Mutational analysis of a nanobody designed against a Microvirus nonstructural protein

The target was a nonstructural protein from Microvirus, possibly a single domain of it, and the binder was a 122-residue nanobody (VHH).

Target sequence: MKVNIYSIRDELAELYGNLFLVNPKVAMRQFGLMQQEMEAADKKDRVIYLMGTFDAETGEIELVHPQAVFKLEREESND

Starting nanobody sequence: QVQLVESGGGLVQAGASLRLSCAASGSLDSISIFMMGWYRQAPGKQRELVAAIKYGSGKANYADSVKGRFTISRDRAKNMVYLQMNSLKPEDTAVYYCNFVYSEGPFLYLSWGQGTQVTVSS

Predicted structure:
């Protein structure tokens, strides 16, 4: 089974946080739960990046160029 | 968070042996380790798996280039992982990294060590 490797990047500090693993089928649900439960100060400037994949059976890792996939701070405007 | 420190690297001649060790520290009481591994990166190349071991079963997986020469093992009591490297070749020259994959709370985490240099001269 392959899972995705993610990191939360502080866009202001330009630093990646700890690597965490999520099954891609449930990733957006998990990110939404994180967004709901985090304090506003901890979400400011934070974006989740896809960093690669991990094979849970073999240990194989494939790194990719980091790709932003989910903003933790919600935009206020629109409608 | 799990902190990882590698040791045992160095400069050796072809045909020699080295044993790498990786120690985990930090808040270990609240985690469950799933897998431990050794990876390596030579200059100009991507990081590649060398060996991985499932923490519970002890089942190991090896890169083809090291099968029969390298052995991964773990000590569950000490939260250590080892890599015994025999019959070393110049092609084994790289920075060697350990990692642990573990759960804490709702997610699995992957932590890397800082790396230890292994240099094999002909």
């Amino acid at each position: 089974m392959k899972v995705n490797i993610y990191s939360i990047r502080d866009e202001l500090a330009e630093l990646y946080g700890n690597l965490f693993l999520v099954n891609p089928k449930v990733a957006m649900r998990q990110f939404g739960l994180m967004q709901q439960e985090m304090e506003a100060a901890d979400k400011k400037d934070r974006v989740i990046y896809l960093m690669g994949t991990f094979d849970a059976e073999t240990g194989e890792i494939e790194l990719v160029h980091p790709q932003a996939v989910f903003k933790l701070e919600r935009e206020e405007s629109n409608d | 968070q799990v902190q990882l420190v590698e040791s045992g690297g160095g400069l050796v001649q072809a045909g020699a042996s080295l044993r790498l060790s990786c120690a985990a520290s930090g808040s270990l009481d609240s985690i469950s380790i799933f897998m431990m591994g050794w990876y390596r990166q030579a200059p100009g190349k991507q990081r590649e798996l060398v060996a991985a071991i499932k923490y519970g079963s002890g089942k190991a997986n090896y890169a083809d280039s090291v099968k029969g020469r390298f052995t991964i093992s773990r000590d569950r009591a000490k939260n250590m992982v080892y890599l015994q490297m025999n019959s070393l070749k110049p092609e084994d020259t790289a920075v060697y990294y350990c990692n642990f994959v573990y759960s804490e709370g709702p997610f699995l985490y992957l932590s890397w060590g800082q790396g230890t240099q292994v240099t094999v001269s002909s």

The site comprised the target's strand residues F20, L21, F54 and G59 to I61, loop residues N18, L19 and A56 to T58, and helical residues Q30 and M34. All structures and effects on binding came from computational prediction, and none was measured in a laboratory.

In the starting model, binder residues L108 and L110 in CDR3 formed backbone hydrogen bonds with target L21 and L19, as paired strands do. CDR1, CDR2 and the framework lay against the target stretch from F54 to I61. Each round introduced mutations into the current lead, the best design so far, and was compared with it. Numbering is sequential along each chain and follows no antibody scheme.

Round 1. The CDR3 mutations N99W and L108F were predicted to strengthen binding. Binder N99 had only grazed target I61, whereas W99 rested against target F54 and G59, plausibly covering more nonpolar surface. F108 kept the backbone hydrogen bond and side-chain contact with target L21. Elsewhere, binder Y39 gained a hydrogen bond to the target I61 backbone, and binder F34 left target A56. The pair, whose effects were not separated, was carried forward.

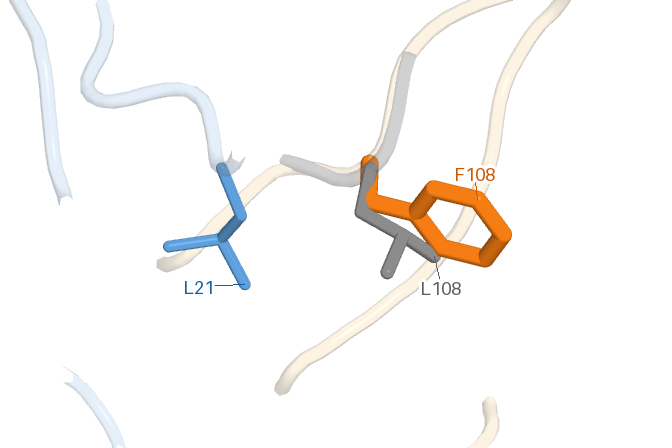
L108F beside target L21, with the old side chain in gray, the new one in orange and the target in blue. Each close-up shows one of several predicted models, with close polar atoms joined by dashes; some don't hold up in repeat predictions, and the text doesn't count them.

Round 2. K59V in CDR2 with V101L in CDR3 came out far behind in the prediction. Binder K59 had made no persistent target contact, while V101 had sat against target L21 and F54, where the longer leucine may have fitted poorly. The variant could not be placed reliably on the target, so its contacts were unknown, and it was discarded.

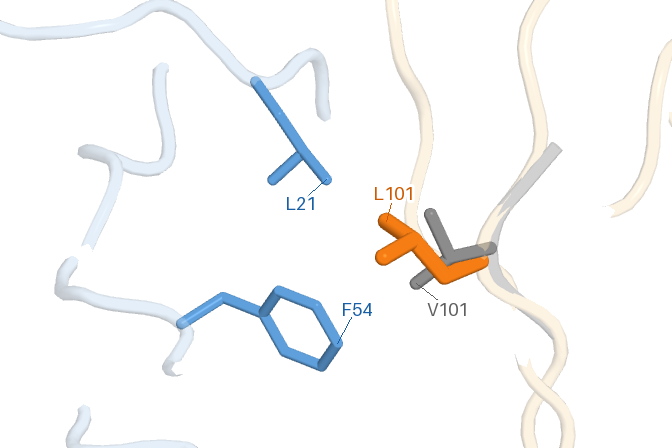
V101L near target L21 and F54, with the variant laid onto the earlier design's pose.

Round 3. F108I, Y109R and L110G together scored far below the current lead and were dropped. These CDR3 positions had contacted target L21, F20, and L19 with I61, respectively. No dependable binding mode emerged. Glycine removes a hydrophobic side chain and loosens the backbone, and arginine brings charge toward an aromatic surface, so either could have disrupted the pairing.

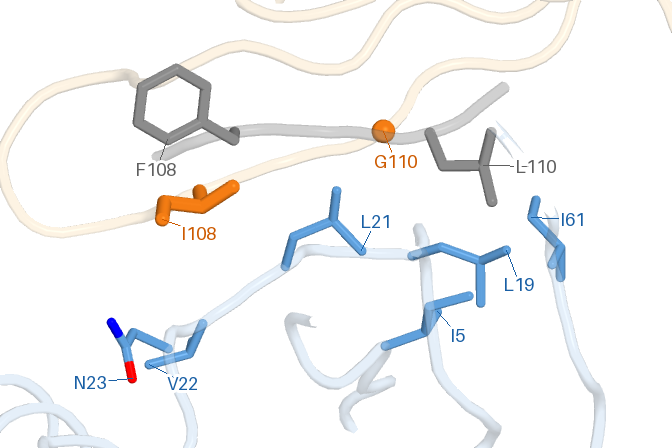
F108I and L110G among target residues including L19, L21 and I61.

Round 4. Combining K54I in CDR2 with V101Y and F107L in CDR3 was predicted to impair binding severely. Binder I54 could not keep the lysine's salt bridge with target E57. Y101 touched target F54 and A56 but no longer L21, and L107 exchanged target M34 for F20 while retaining Q30. Binder L110 also lost its backbone bond to target L19, suggesting that CDR3 had been displaced. The set was rejected.

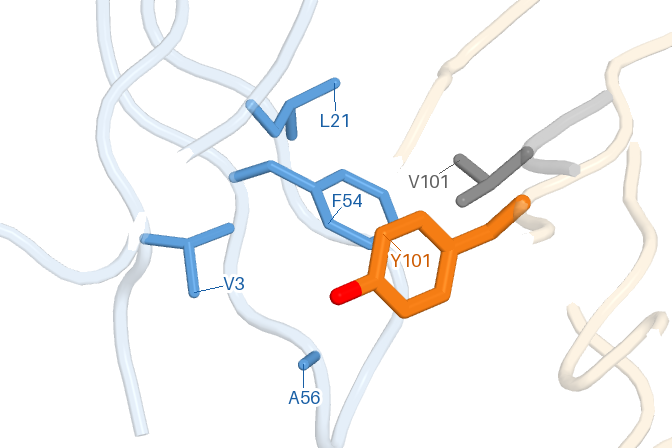
V101Y with target V3, L21, F54 and A56.

Round 5. With V101L and F108M, the nanobody was predicted to bind much more weakly, and the current lead stayed. Both original residues had touched target L21, and V101 had also met target F54. The replacements were hydrophobic too, hinting that shape mattered as well, but the modelled complex was too uncertain to show how.

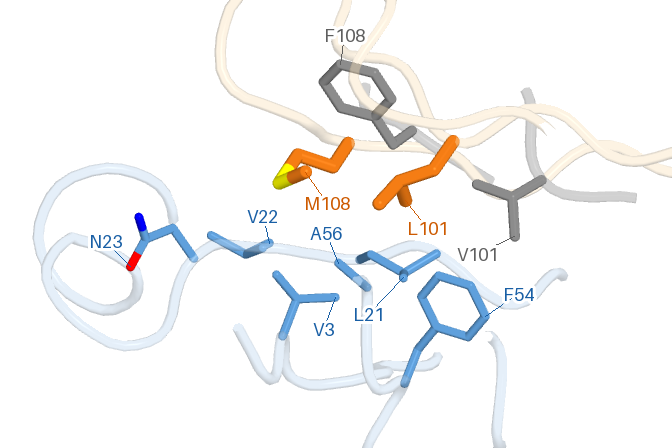
F108M and V101L among target residues including L21, F54 and A56.

Round 6. N61D in CDR2 and L110Y in CDR3 fell far behind in the prediction and were not kept. Binder N61 had hydrogen-bonded to the target T58 backbone, and aspartate lacks its amide donor. Tyrosine added bulk and a hydroxyl where L110 had met target L19 and I61. Both explanations remained inferences, as the variant's position on the target was unresolved.

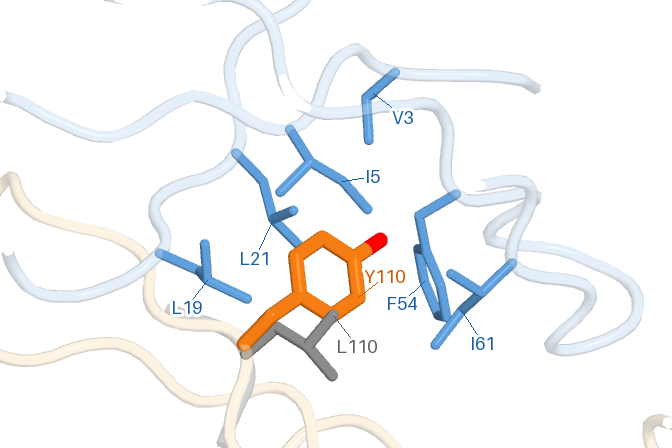
L110Y near target L19, L21 and I61, with the variant superposed on the earlier design's pose.

Round 7. The pair F108W and L110I was predicted to weaken binding sharply. Both backbone hydrogen bonds survived, and W108 reached target M1 as well as L21. However, I110 touched target L19 without reaching I61. Isoleucine branches closer to the backbone than leucine and may have fitted less well, though these modest contact changes did not explain so large a drop. Neither mutation was retained.

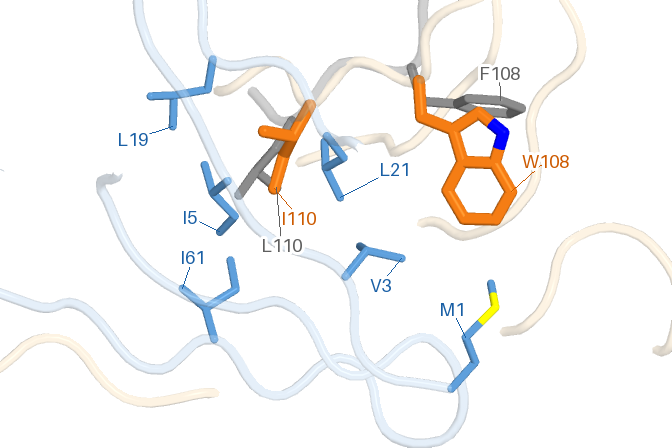
L110I and F108W with target residues including M1, L19, L21 and I61.

Round 8. Y55D in CDR2 together with F107M in CDR3 scored above the current lead and replaced it. Binder position 55 had no lasting target contact before or after. F107 had leaned on target Q30 and M34, whereas the flexible M107 lay against target F20, and binder F34 regained target A56. The helical contacts thus appeared dispensable, although neither mutation could be credited alone.

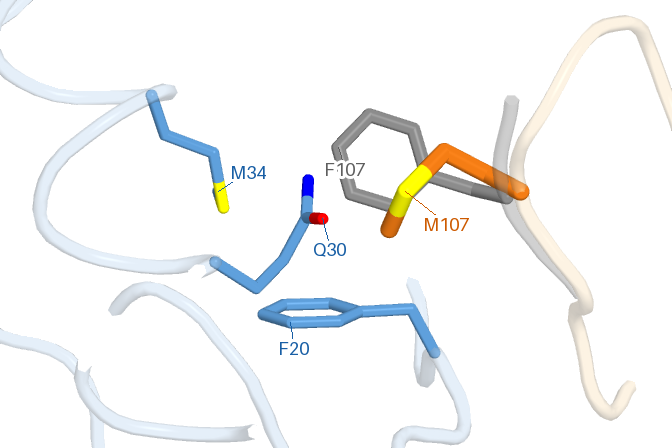
F107M with target F20, Q30 and M34.

Round 9. M35P in CDR1, with V101I and L110F in CDR3, was predicted to impair binding greatly. Binder M35 had spanned target F54, T58 and G59, a reach that proline cannot match. The other mutations enlarged residues that had met target L21 and F54 (V101) and target L19 and I61 (L110). The variant had no trustworthy placement and was set aside.

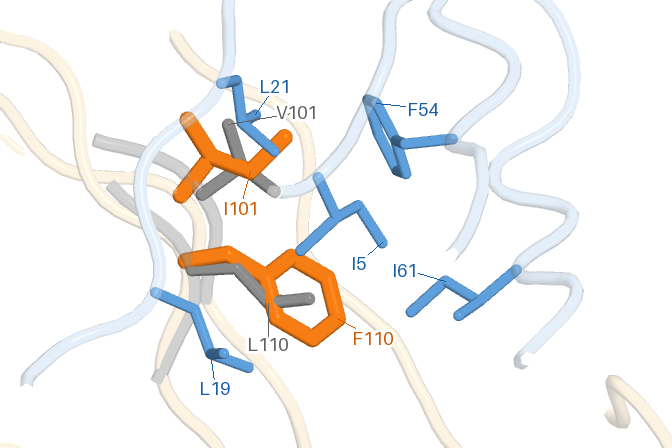
L110F and V101I near target L19, L21, F54 and I61, overlaid on the earlier design's pose.

Round 10. F34D, N61D and Y109E, one in each CDR, came out far behind in the prediction and were abandoned. The original residues had touched target A56, bonded to the target T58 backbone and rested on target F20, respectively. The new acidic groups may have suited neither those nonpolar contacts nor the nearby target E57 and E60, but no reliable complex was available to check this.

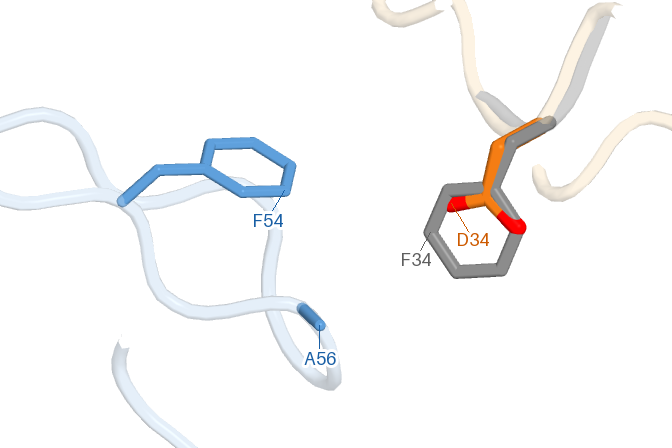
F34D near target F54 and A56, with the variant laid onto the earlier design's pose.

Round 11. F34Y with V101L scored far below the current lead, which was retained. Binder Y34 lost touch with target A56, while L101 still met target L21 and F54. Binder Y39 lost its contact with target E60 and its bond to the I61 backbone, and binder L110 left target I61. The leucine may have nudged the interface, though some of these contacts were also absent from the starting design and their loss was an incomplete explanation.

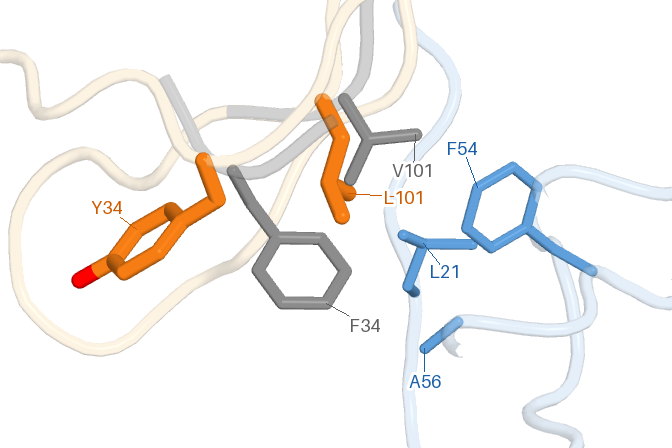
V101L and F34Y with target L21, F54 and A56.

Round 12. A60T in CDR2, with P106N and F108V in CDR3, was predicted to improve binding. Binder T60 stayed clear of the target, and N106 only brushed target Q30. V108 preserved both interactions with target L21, and valine's preference for strands may have suited the pairing. Binder L110 gained target L21 and framework R47 gained target I61, while the F34 and Y39 contacts lost in round 11 disappeared here too. All three mutations entered the current lead, with their individual contributions unresolved.

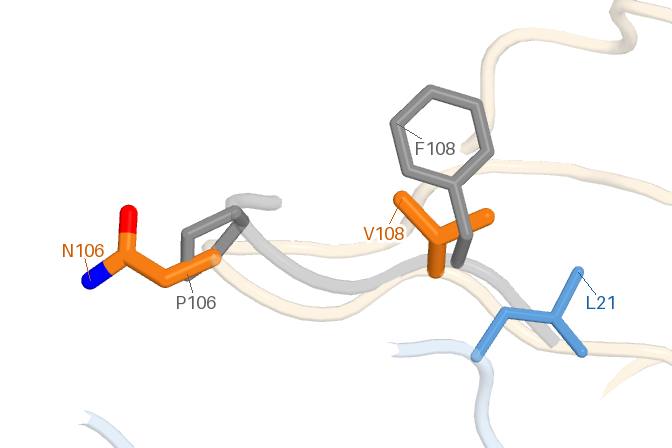
F108V and P106N with target L21.

Round 13. The variant carrying V108A, Y109L and L110Q was predicted to bind far more weakly and was discarded. Binder Y109 had covered target N18 and F20, while its neighbours held target L19 and L21. Shrinking two side chains and making the third polar probably eroded this hydrophobic contact, although the new arrangement could not be modelled with confidence.

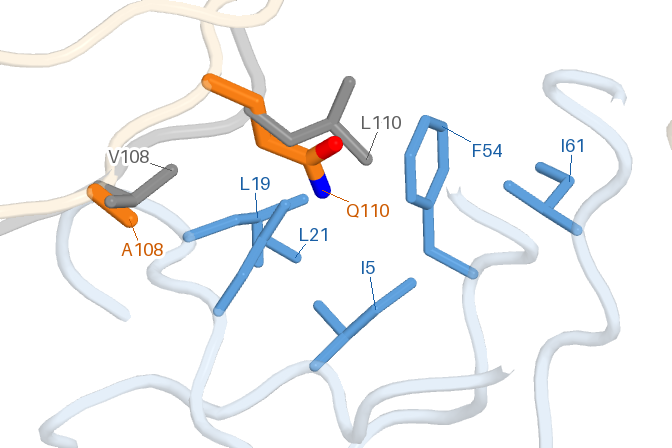
L110Q and V108A near target L19, L21 and F54, superposed on the earlier design's pose.

Round 14. V101S and L110F together scored far below the current lead and went no further. Serine offered little nonpolar surface to target L21 and F54, and phenylalanine may have been the wrong shape for the leucine's place against target L19 and L21. The prediction settled on no convincing orientation.

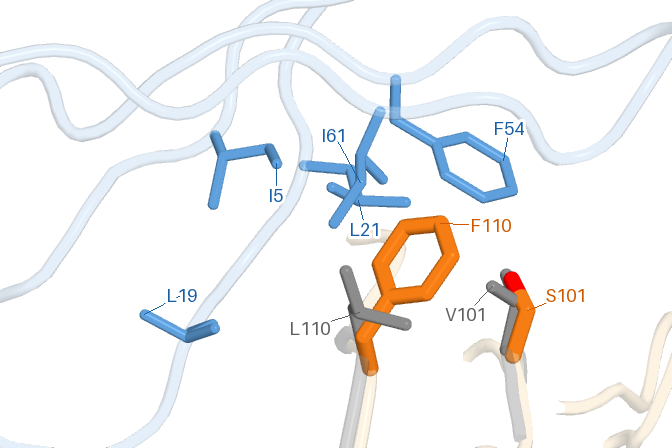
L110F and V101S near target L19, L21 and F54, overlaid on the earlier design's pose.

Round 15. W99Y with V108L came out behind in the prediction. Binder Y99 kept target F54 and G59, added target I61 and hydrogen-bonded to the G59 backbone, while binder Y39 lost its own bond to that backbone. L108 interacted with target L21 as valine had. Binder M35 left target T58 and R47 left target I61, although L110 gained I61. The new hydrogen bond thus seemed an exchange rather than a gain, and W99 and V108 were kept.

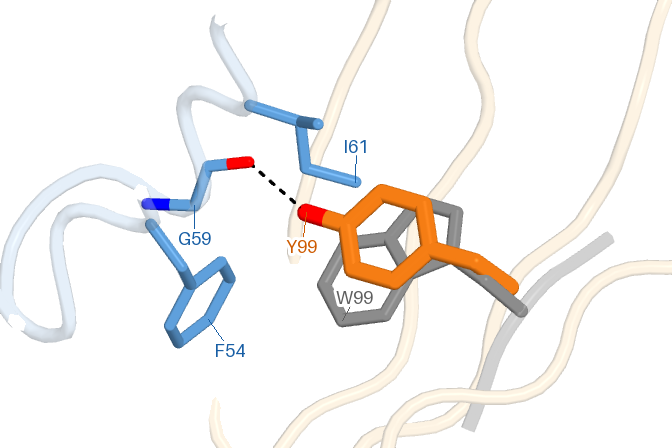
W99Y with target F54, G59 and I61.

Round 16. A52P in CDR2 and Y109S in CDR3 were predicted to weaken binding greatly. Binder S109 only skimmed target L19 and F20, where tyrosine had lain against N18 and F20. P52 touched target T58 more fully than alanine had, but binder M35 lost T58, K54 lost its packing against target E57, and R47 lost target I61. Loss of the aromatic ring and distortion by proline were both plausible causes, and the pair was rejected.

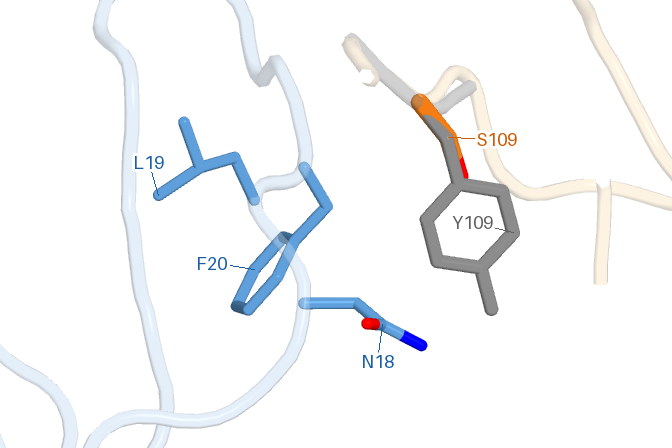
Y109S with target N18, L19 and F20.

Round 17. N61R, V108I and L110Y jointly fell far behind in the prediction, leaving the current lead unchanged. The long arginine may have been unable to reproduce binder N61's bond to the target T58 backbone, and the larger CDR3 residues may have crowded target L19 and L21. The docking was too uncertain to tell these apart.

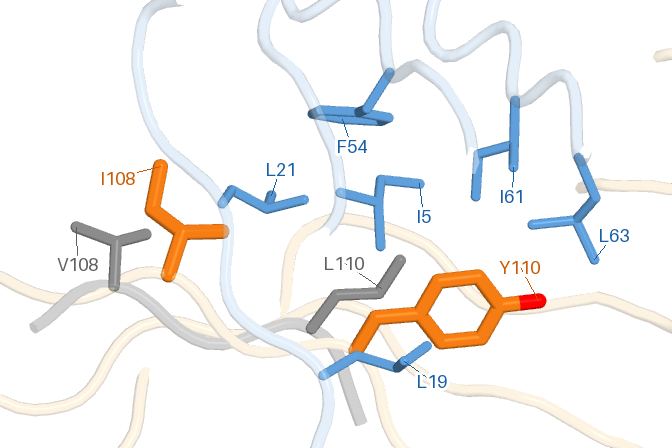
L110Y and V108I among target residues including L19, L21, I61 and L63.

Round 18. V101Y, Y109L and L110E were predicted to impair binding severely and were not adopted. They put a bulky ring where valine had met target L21 and F54, removed the ring beside target F20, and introduced a charge next to target L19 and L21. Any of these could have been costly, and no credible complex was obtained.

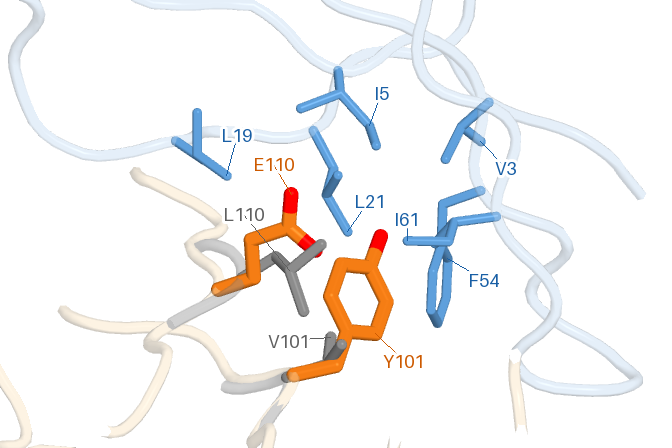
V101Y and L110E near target L19, L21 and F54, with the variant laid onto the earlier design's pose.

The best design overall came from round 12. It carried Y55D, A60T, N99W, P106N, F107M and L108V relative to the start, and was predicted to bind far more tightly, with a confidently modelled interface.

Final nanobody sequence: QVQLVESGGGLVQAGASLRLSCAASGSLDSISIFMMGWYRQAPGKQRELVAAIKDGSGKTNYADSVKGRFTISRDRAKNMVYLQMNSLKPEDTAVYYCWFVYSEGNMVYLSWGQGTQVTVSS

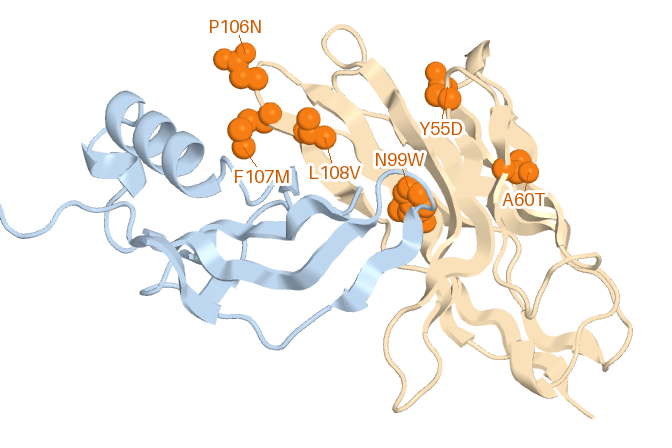
The final complex, with the target in pale blue, the binder in pale orange and side chains that differ from the start as orange spheres.

The predictions favored a CDR3 paired through its backbone with target L19 and L21 and supported by well-fitted hydrophobic side chains. On the binder, these were compact V101 against target L21 and F54, L110 against L19 and L21, aromatic Y109 over N18 and F20, and large W99 over F54 and G59. Binder position 108 accepted leucine, phenylalanine or valine in successive leads, and methionine at 107 supplied a further contact with target F20.

Along the target's E57 to I61 stretch, the favored designs kept binder K54 for the salt bridge with E57, N61 and Y39 for hydrogen bonds to the T58 and G59 backbones, and M35 for nonpolar contact. The predictions argued against replacing binder V101, Y109 or L110, even with similar residues, and against charge at binder position 61 or proline at 35 or 52. Every variant with such a change fell far behind, but each carried several mutations, so these preferences were inferred from combinations.